Shaping a nanobody to the surface of a bacterial CheX-like protein

How can a few antibody loops grip a surface that is partly oily and partly polar? On this target, a bacterial protein with a chemotaxis phosphatase CheX-like domain, helices display methionine, leucine and phenylalanine among acidic side chains, beside a short strand and loop. A binder has to cover the nonpolar groups without leaving the polar ones short of partners. All structures and binding effects described here come from computation, and none is an experimental result.

Target sequence: MDENLRLVILETFSEVFETMFFVFLEPLEEAPGKEEVIGGRFIEAKISYSGGFNGSFLFYFPWELGKNITINFLGVDEDTVVDRQIIDTAAETANMAIGSLLGKLDPGGTASLAIPQTRVLDDFSPEALMGAAGLCMFSTEFGIFWIVGTHA

Starting nanobody: QVQLVESVGGLVQPGDSLRLSCAASGPGVNNYPMAWFRQVPGKEREFVSHILFLGYTRYADSVEGRFTISRDSAKRTVYLQMNTLAPEDTAAYYCAASKFGPPRYADPGQYDSWGQGTLVTVSS

Backbone model:
């Protein structure tokens, strides 16, 4: 991933998570060890844009991250939050994050942002993302947030 | 450019209901977070409600339980259903949109497109 793009992603996504969800994102500069890569239930959110610029991003939320940003965003209790809310929050997060990113990368507004697509991955190993071009990782108190993206 | 046009407001009695609509046009507008703000003369614009592209909503405490924001993407229209209106709800109501995601959703500065406003008067 281009270093300038990585820095803009860091700035943009940290603002979204801190402001909307009170969650701190710490960028991971180096690949985590296999012991630190924890598999399990994830939400995959895919979003793309096309036009004056073209891009595609995949967001991988550990379920615990998705749950906790939902609790903070909706103001609900952990024992009342439902899966649909968690899945929808991940989609909204992807839309806000990429919309904010395009605000910095495409100030002329020449690209059109597609509707995010989500799916639940019940038994996902993020180890599969290691070595992917465009990988960006953030440590959170609720697990590693994995992002694979391109921008042209 | 995104353009926003509010429906005509009105004069109503306390306890009445009124529905406002905001017609949106422009490229990509269905993906934009949309909001309603209101303004009493001499005061700053006050957040009323927002709706994100998948329909997640948030309300100011003063209207929660009485007002409902909704979105019809096929019609490119956002609605504000206002129930149990009271004199303190009298204001100019503005539709707003943000192309870039407004993390500080209650801050008017986060929105880059605005309607011209429509007056709602609740008699005292």
């Amino acid at each position: 991933m281009d270093e300038n793009l990585r820095l803009v992603i860091l700035e943009t996504f940290s603002e979204v998570f801190e402001t909307m969800f009170f969650v701190f994102l710490e960028p991971l500069e180096e690949a985590p060890g296999k012991e630190e890569v924890i598999g399990g239930r994830f939400i995959e959110a895919k979003i793309s844009y096309s036009g004056g610029f073209n891009g595609s991003f995949l967001f991988y939320f550990p379920w615990e991250l998705g749950k906790n940003i939902t609790i903070n965003f909706l103001g609900v209790d952990e024992d009342t939050v439902v899966d649909r809310q968690i899945i929808d929050t991940a989609a909204e997060t992807a839309n806000m994050a990429i919309g904010s990113l395009l605000g910095k990368l495409d100030p002329g507004g020449t690209a059109s942002l597609a509707i995010p697509q989500t799916r639940v991955l019940d038994d996902f190993s993020p180890e599969a993302l290691m070595g992917a071009a465009g990988l960006c990782m953030f440590s959170t108190e609720f697990g590693i947030f994995w992002i694979v993206g391109t921008h042209a | 450019q995104v353009q926003l046009v509010e429906s005509v407001g009105g004069l109503v009695q306390p306890g009445d209901s009124l529905r406002l609509s905001c017609a949106a046009s422009g490229p990509g507008v269905n993906n934009y977070p949309m909001a309603w703000f209101r303004q009493v003369p001499g005061k700053e614009r006050e957040f009323v409600s927002h709706i994100l592209f998948l329909g997640y909503t948030r309300y100011a405490d003063s209207v929660e339980g009485r007002f409902t924001i909704s979105r019809d993407s096929a019609k490119r229209t956002v609605y504000l259903q206002m129930n149990t209106l009271a004199p303190e709800d009298t204001a100019a109501y503005y539709c707003a949109a943000s192309k870039f995601g407004p993390p500080r959703y209650a801050d008017p500065g986060q929105y880059d497109s605005w309607g011209q406003g429509t007056l709602v008067t609740v008699s005292s």

Residues are numbered sequentially along each chain, without an antibody numbering scheme. Mutations are always in the nanobody, and each candidate is made from the current lead and compared with it. At the outset, the binder's CDR1 loop reaches target Asn95, CDR2 lies over target Phe73 and Glu92, and CDR3 extends from target Gly99 toward Glu15.

The first candidate is Gly28Asn + Asn30Asp + Arg58Lys + Phe100Leu. In CDR1, Gly28 and Asn30 have no stable contacts. Arg58 in CDR2 touches target Phe73 and hydrogen-bonds to its backbone, while Phe100 in CDR3 covers target Gly99, Leu102 and Gly103 and hydrogen-bonds to Ser100. Predicted binding is improved, and this becomes the current lead. The new Asn28 hydrogen-bonds to the backbone of target Ala111 and Leu113, Asp30 stays free, Lys58 only grazes target Phe73, and Leu100 settles against target Asn95, Met96 and Gly99. An amide suits exposed strand backbone, but the gain cannot be assigned to one of the four changes.

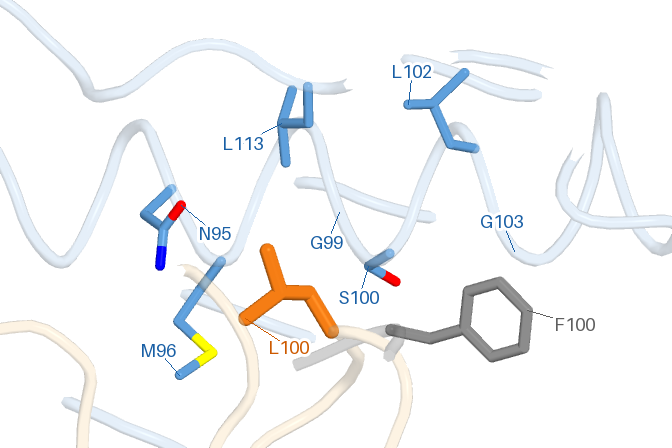
Phe100Leu near target Asn95, Met96, Gly99 and Ser100, with the old side chain gray, the new one orange and target residues blue. In every panel, a dashed line is a polar contact in that particular model; the text follows the consensus of the predictions, so the two can differ.

Thr57Ala trims a CDR2 residue that has no lasting contact with the target. The modelled interaction gets much stronger, and the mutation is kept. Ala57 makes no contact either, although the backbone of binder Gly101 gains a hydrogen bond to target Ser100. The contacts hardly explain so large an effect; removing a branched side chain may let the loops settle differently.

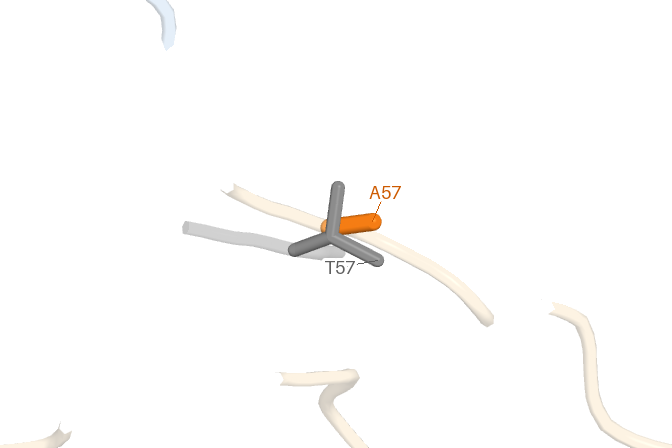
Thr57Ala, with no target residue near enough to draw.

Tyr32Arg + Pro102Asp replaces a noncontacting CDR1 tyrosine and a CDR3 proline that rests on target Glu15 and Thr19. The pair outperforms the current lead in silico and takes its place. Arg32 finds no partner, and Asp102 merely brushes target Met96. Nearby, binder Pro103 gains contact with that methionine, while Leu100 trades target Asn95 and Met96 for Leu113. Losing a rigid proline may allow CDR3 to reseat, though neither mutation is tested alone.

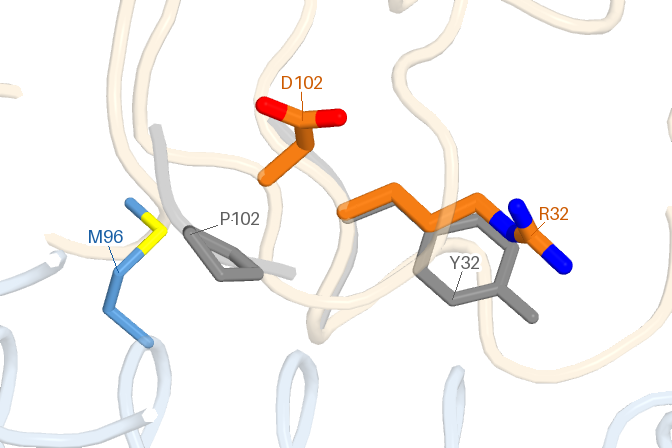
Pro102Asp and Tyr32Arg with target Met96, the old binder overlaid on the new pose.

Ser98Asn + Tyr105Leu alters two CDR3 residues, neither in steady contact with the target. Together they are predicted to stabilize the complex, and both are carried forward. Asn98 remains out of contact, whereas Leu105 meets target Met96. Leucine against methionine is a favorable nonpolar pairing and a plausible contributor, but its share is unknown.

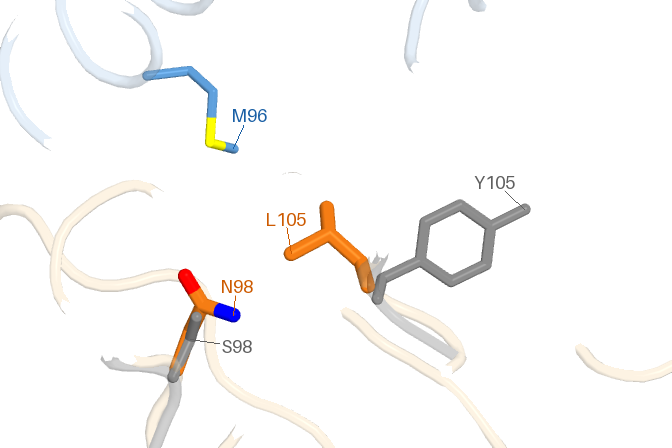
Tyr105Leu and Ser98Asn, shown with target Met96.

Tyr56Phe removes the hydroxyl from a CDR2 ring that lies against target Leu74 and hydrogen-bonds to Asp88. Predicted binding is essentially unchanged, so tyrosine stays. Phe56 gives up the hydrogen bond but touches more of the target, including Phe73, Gln85, Thr89 and Glu92. Wider packing may offset the lost polar interaction.

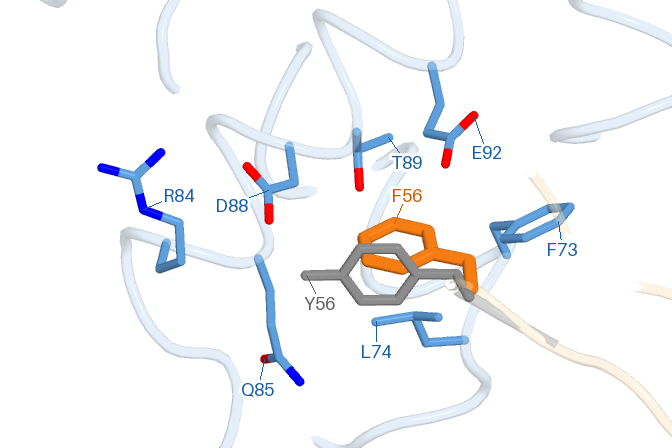
Tyr56Phe among target Phe73, Leu74, Gln85, Asp88 and Glu92.

Pro103Tyr changes the CDR3 residue nestled against target Val16, Thr19, Met20 and Met96. This candidate underperforms in silico and is set aside. Tyr103 keeps the first three contacts but loses target Met96, as does binder Leu105. A compact ring that also constrains the backbone probably fits this patch better than a long aromatic side chain.

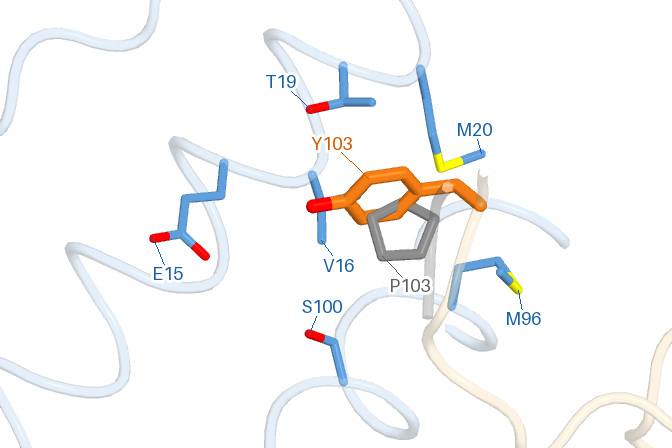
Pro103Tyr beside target Val16, Thr19, Met20 and Met96.

In Asn28Leu + Leu52Phe, the asparagine being replaced hydrogen-bonds to the backbone of target Ala111 and Leu113, and the CDR2 leucine touches target Phe73 and Glu92. The modelled interaction is about as strong as before, and the current lead stands. Leu28 substitutes nonpolar contact with target Ser112 and Leu113 for the hydrogen bonds. Phe52 reaches further, to target Met20 and Met96, while binder Lys58 and Leu105 lose packing. Gains and losses may simply balance.

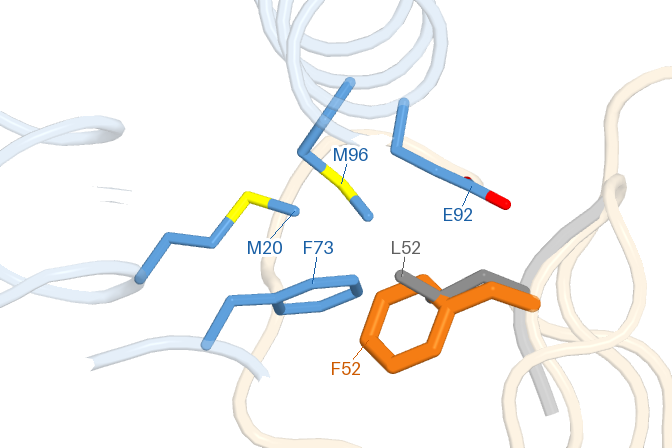
Leu52Phe with target Met20, Phe73, Glu92 and Met96.

Phe53Ile + Asp102Tyr + Arg104Phe + Leu105Lys spans two loops. Phe53 in CDR2 lies across target Ala91, Glu92, Asn95, Ile115 and Pro116. In CDR3, Asp102 skims target Met96, Arg104 skims target Glu15 and Thr19, and Leu105 rests on target Met96. Predicted binding is reduced, and the set is dropped. Ile53 keeps a backbone hydrogen bond to target Glu92 but packs against only Asn95 and Pro116. None of the three new CDR3 residues holds a contact, and binder Tyr56 and Lys58 lose hydrogen bonds. The loss may be spread over several sites.

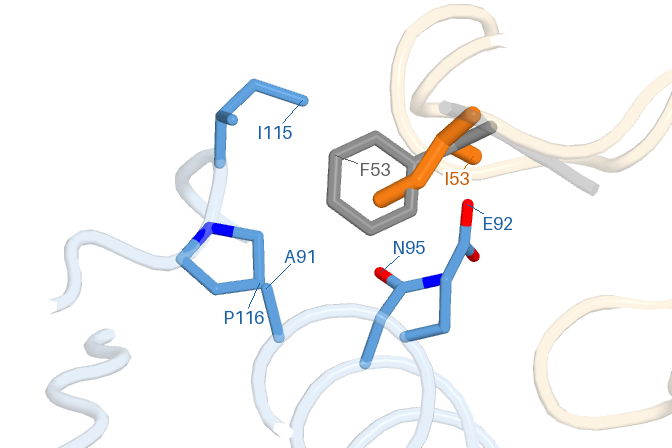
Phe53Ile facing target Ala91, Glu92, Asn95, Ile115 and Pro116.

Phe53His changes only the ring that bridges target Ala91, Glu92 and Asn95 to Ile115 and Pro116. The mutation is expected to hurt and is not kept. His53 preserves most of these contacts but no longer reaches target Ala91. A smaller, more polar ring probably covers the nonpolar patch less well, and a salt bridge formed elsewhere, from binder Arg104 to target Glu15, does not appear to compensate.

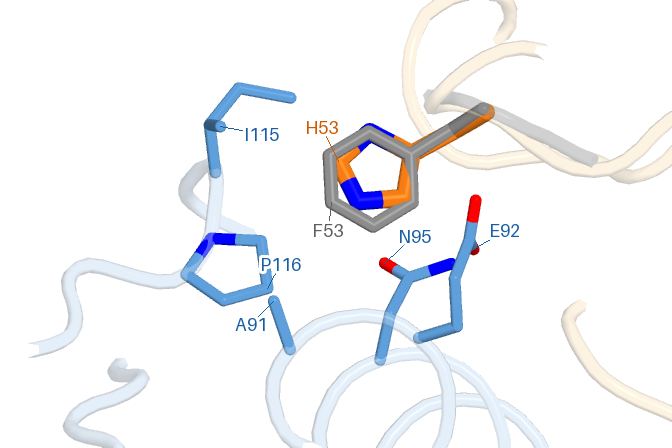
Phe53His near target Ala91, Asn95, Ile115 and Pro116.

Gln110Ala shortens a CDR3 residue that does not engage the target. It is expected to help, and the candidate becomes the current lead. Ala110 is also out of contact. At target Met96, binder Pro33 comes into contact as Pro103 and Leu105 ease away. This exchange offers no clear explanation, so the effect is presumably indirect.

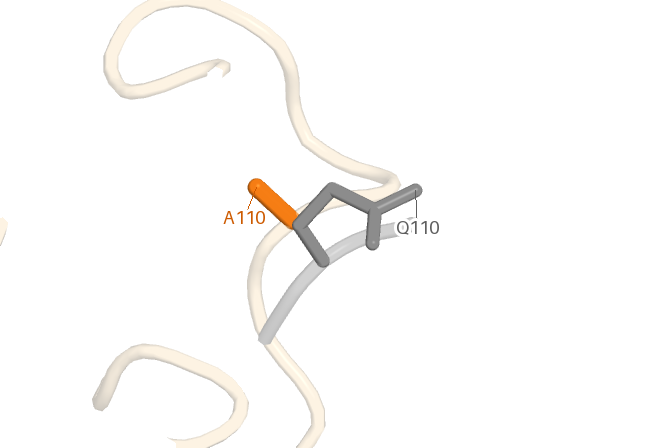
Gln110Ala, which has no target residue close enough to show.

Phe53Tyr adds a hydroxyl to the ring spanning target Ala91, Glu92, Asn95, Ile115 and Pro116. In silico the two designs perform about equally, and phenylalanine is retained. Tyr53 reproduces every contact, including the backbone hydrogen bond to target Glu92. Taken with the histidine result, this suggests that the six-membered ring matters and the hydroxyl is merely tolerated.

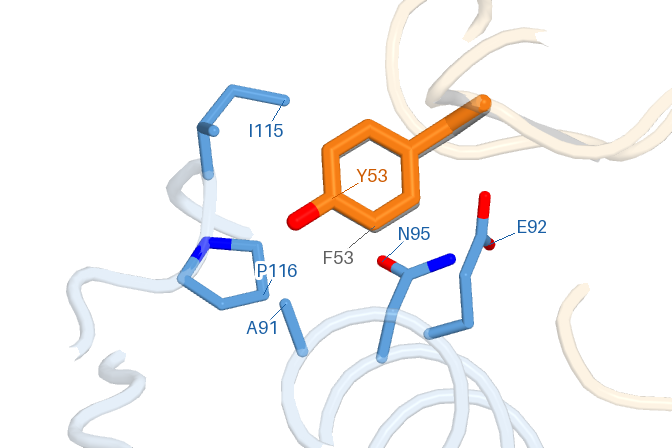
Phe53Tyr against target Ala91, Glu92, Asn95, Ile115 and Pro116.

Asn28Leu + Asn31Ala + Leu54Phe + Leu105Phe involves all three loops. Asn28 bonds to the target's strand backbone, and Asn31 in CDR1 hydrogen-bonds to target Asn95 and the backbone of Ala114. Leu54 in CDR2 lies on target Asp88 and Glu92, while Leu105 lightly touches target Met20 and Met96. The combination is predicted to destabilize the complex severely and is discarded. No reliable binding arrangement emerges, so new contacts cannot be described. Leu28 was tolerated earlier, which shifts suspicion toward the missing Asn31 amide or the two added rings.

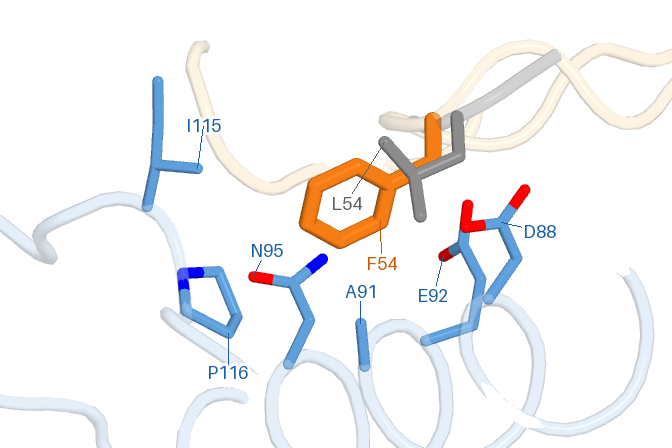
Leu54Phe with target Asp88, Ala91, Glu92 and Asn95.

Leu52Phe now appears alone, enlarging the residue that touches target Phe73 and Glu92. Predicted binding hardly moves, and leucine stays. Phe52 adds target Met20, and binder Tyr56 replaces Lys58 against target Phe73. There seems to be room for a ring, but no net reward for filling it.

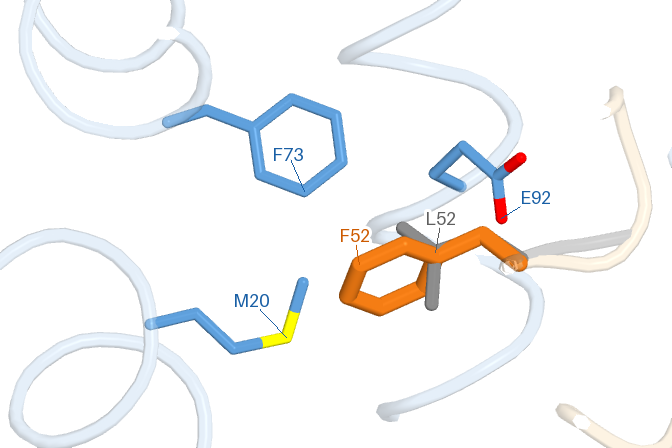
Leu52Phe beside target Met20, Phe73 and Glu92.

The next candidate is Asn28Ser + Phe53Tyr + Lys58Val + Gly101Met. Asn28 bonds to the target's strand, Phe53 covers the patch around target Ile115, and Lys58 touches target Phe73 and hydrogen-bonds to its backbone. Gly101 in CDR3 passes lightly over target Val16, Met96, Gly99 and Ser100. The modelled interaction gets far weaker, and the candidate is rejected. Ser28 only grazes target Leu113, and Val58 loses the target altogether. Met101 presses on target Met96, Gly99 and Ser100, while binder Leu100 shifts from target Gly99 to Gly103. Tyr53 keeps its contacts and was neutral alone, so lost hydrogen bonds or crowding at binder position 101 are likelier causes.

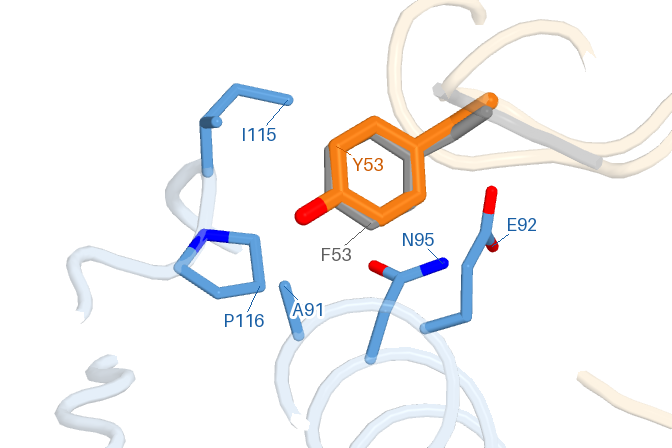
Phe53Tyr amid target Ala91, Glu92, Asn95, Ile115 and Pro116.

Asp102Trp puts a large aromatic group in place of an aspartate that scarcely reaches target Met96. It neither helps nor hurts appreciably in silico and is not adopted. Trp102 makes the same marginal contact, suggesting that this side chain points mostly away from the interface.

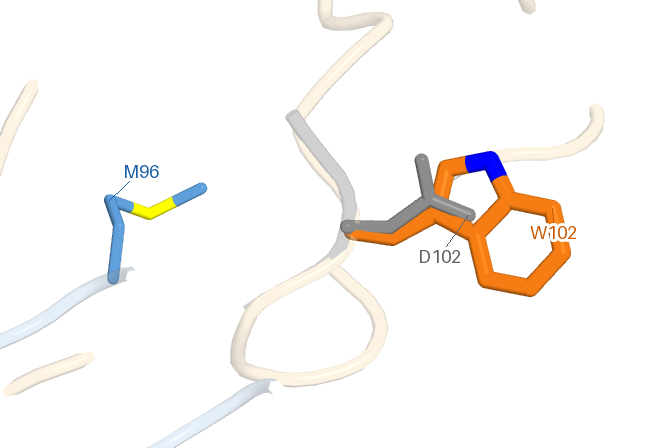
Asp102Trp, shown with target Met96.

His50Lys replaces a CDR2 residue in faint contact with target Phe73. Predicted binding is reduced, so histidine remains. Lys50 has no steady target contact, although binder Pro103 and Leu105 return to target Met96. Such small contact changes explain little; a flexible, charged chain may support the neighboring loops less well than a ring.

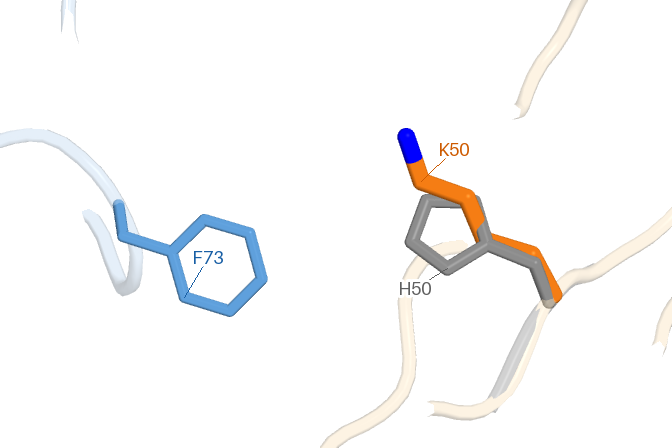
His50Lys near target Phe73.

Asn28Phe + Leu52Glu replaces the amide bonded to target Ala111 and Leu113, and the leucine against target Phe73 and Glu92. This pair underperforms the current lead by a wide margin in silico and is abandoned. Phe28 lies along target Ala111 to Leu113 without the hydrogen bonds. Glu52 brings a negative charge close to target Glu92, and binder Phe53 loses its backbone hydrogen bond to that residue. Charge repulsion is a likely cause, though Phe28 may contribute.

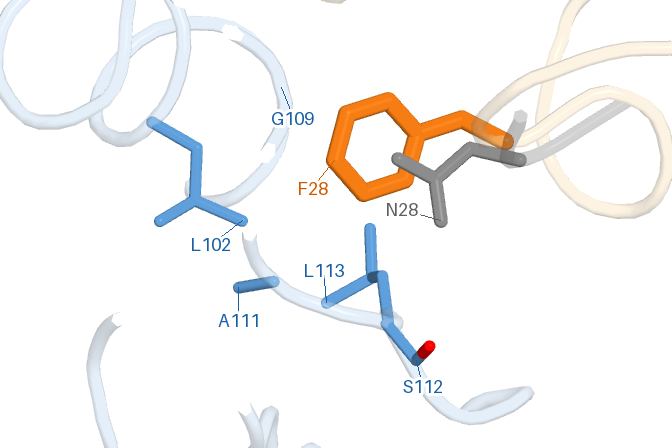
Asn28Phe alongside target Ala111, Ser112 and Leu113.

Asp102Tyr again changes the aspartate at the fringe of target Met96. Predicted binding is much the same, and the current lead is kept. Tyr102 touches the methionine just as lightly, so this mutation probably did not cause the loss in the earlier set that contained it.

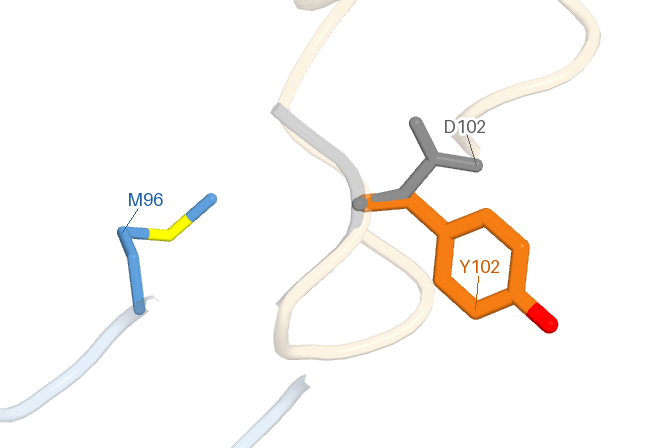
Asp102Tyr next to target Met96.

The best design overall carries Gly28Asn + Asn30Asp + Tyr32Arg + Thr57Ala + Arg58Lys + Ser98Asn + Phe100Leu + Pro102Asp + Tyr105Leu + Gln110Ala. It far outperforms the starting nanobody in silico, and its interface is modelled with confidence.

Final sequence: QVQLVESVGGLVQPGDSLRLSCAASGPNVDNRPMAWFRQVPGKEREFVSHILFLGYAKYADSVEGRFTISRDSAKRTVYLQMNTLAPEDTAAYYCAANKLGDPRLADPGAYDSWGQGTLVTVSS

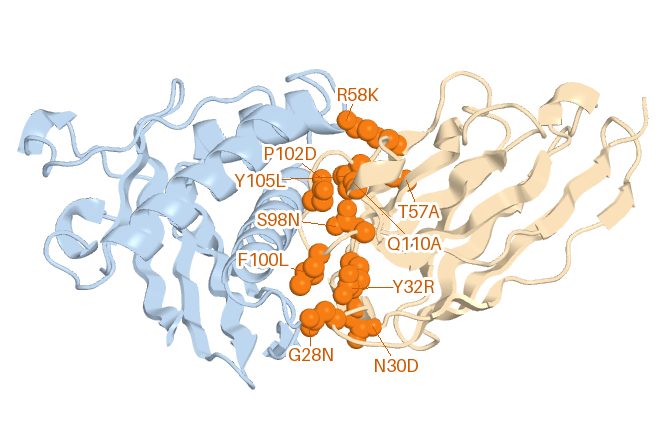
The final complex, with the target pale blue, the binder pale orange and side chains that differ from the start as orange spheres.

For this target, the predictions favor an interface centered on CDR2. Binder position 53 suits phenylalanine or tyrosine, spanning target Ala91 to Pro116, and position 52 suits leucine or phenylalanine beside target Phe73 and Glu92. Binder Leu54 and an aromatic residue at 56 cover the area around target Asp88, while Lys58 bonds to the backbone of target Phe73. In CDR1, Asn31 and Asn28 supply hydrogen bonds to target Asn95 and the strand region, although leucine appears acceptable at 28, and Pro33 touches target Met96. In CDR3, the favored design keeps Leu100 on target Gly99 and the compact Pro103 against target Val16, Thr19 and Met20. Binder position 102 is permissive, and alanine is preferred at the noncontacting positions 57 and 110.

The predictions disfavor histidine at binder position 53, tyrosine at 103 and lysine at 50. With less certainty, because these changes came in groups, they also argue against an acidic residue next to target Glu92, bulk at binder position 101, and removing the hydrogen-bonding side chains at 31 and 58.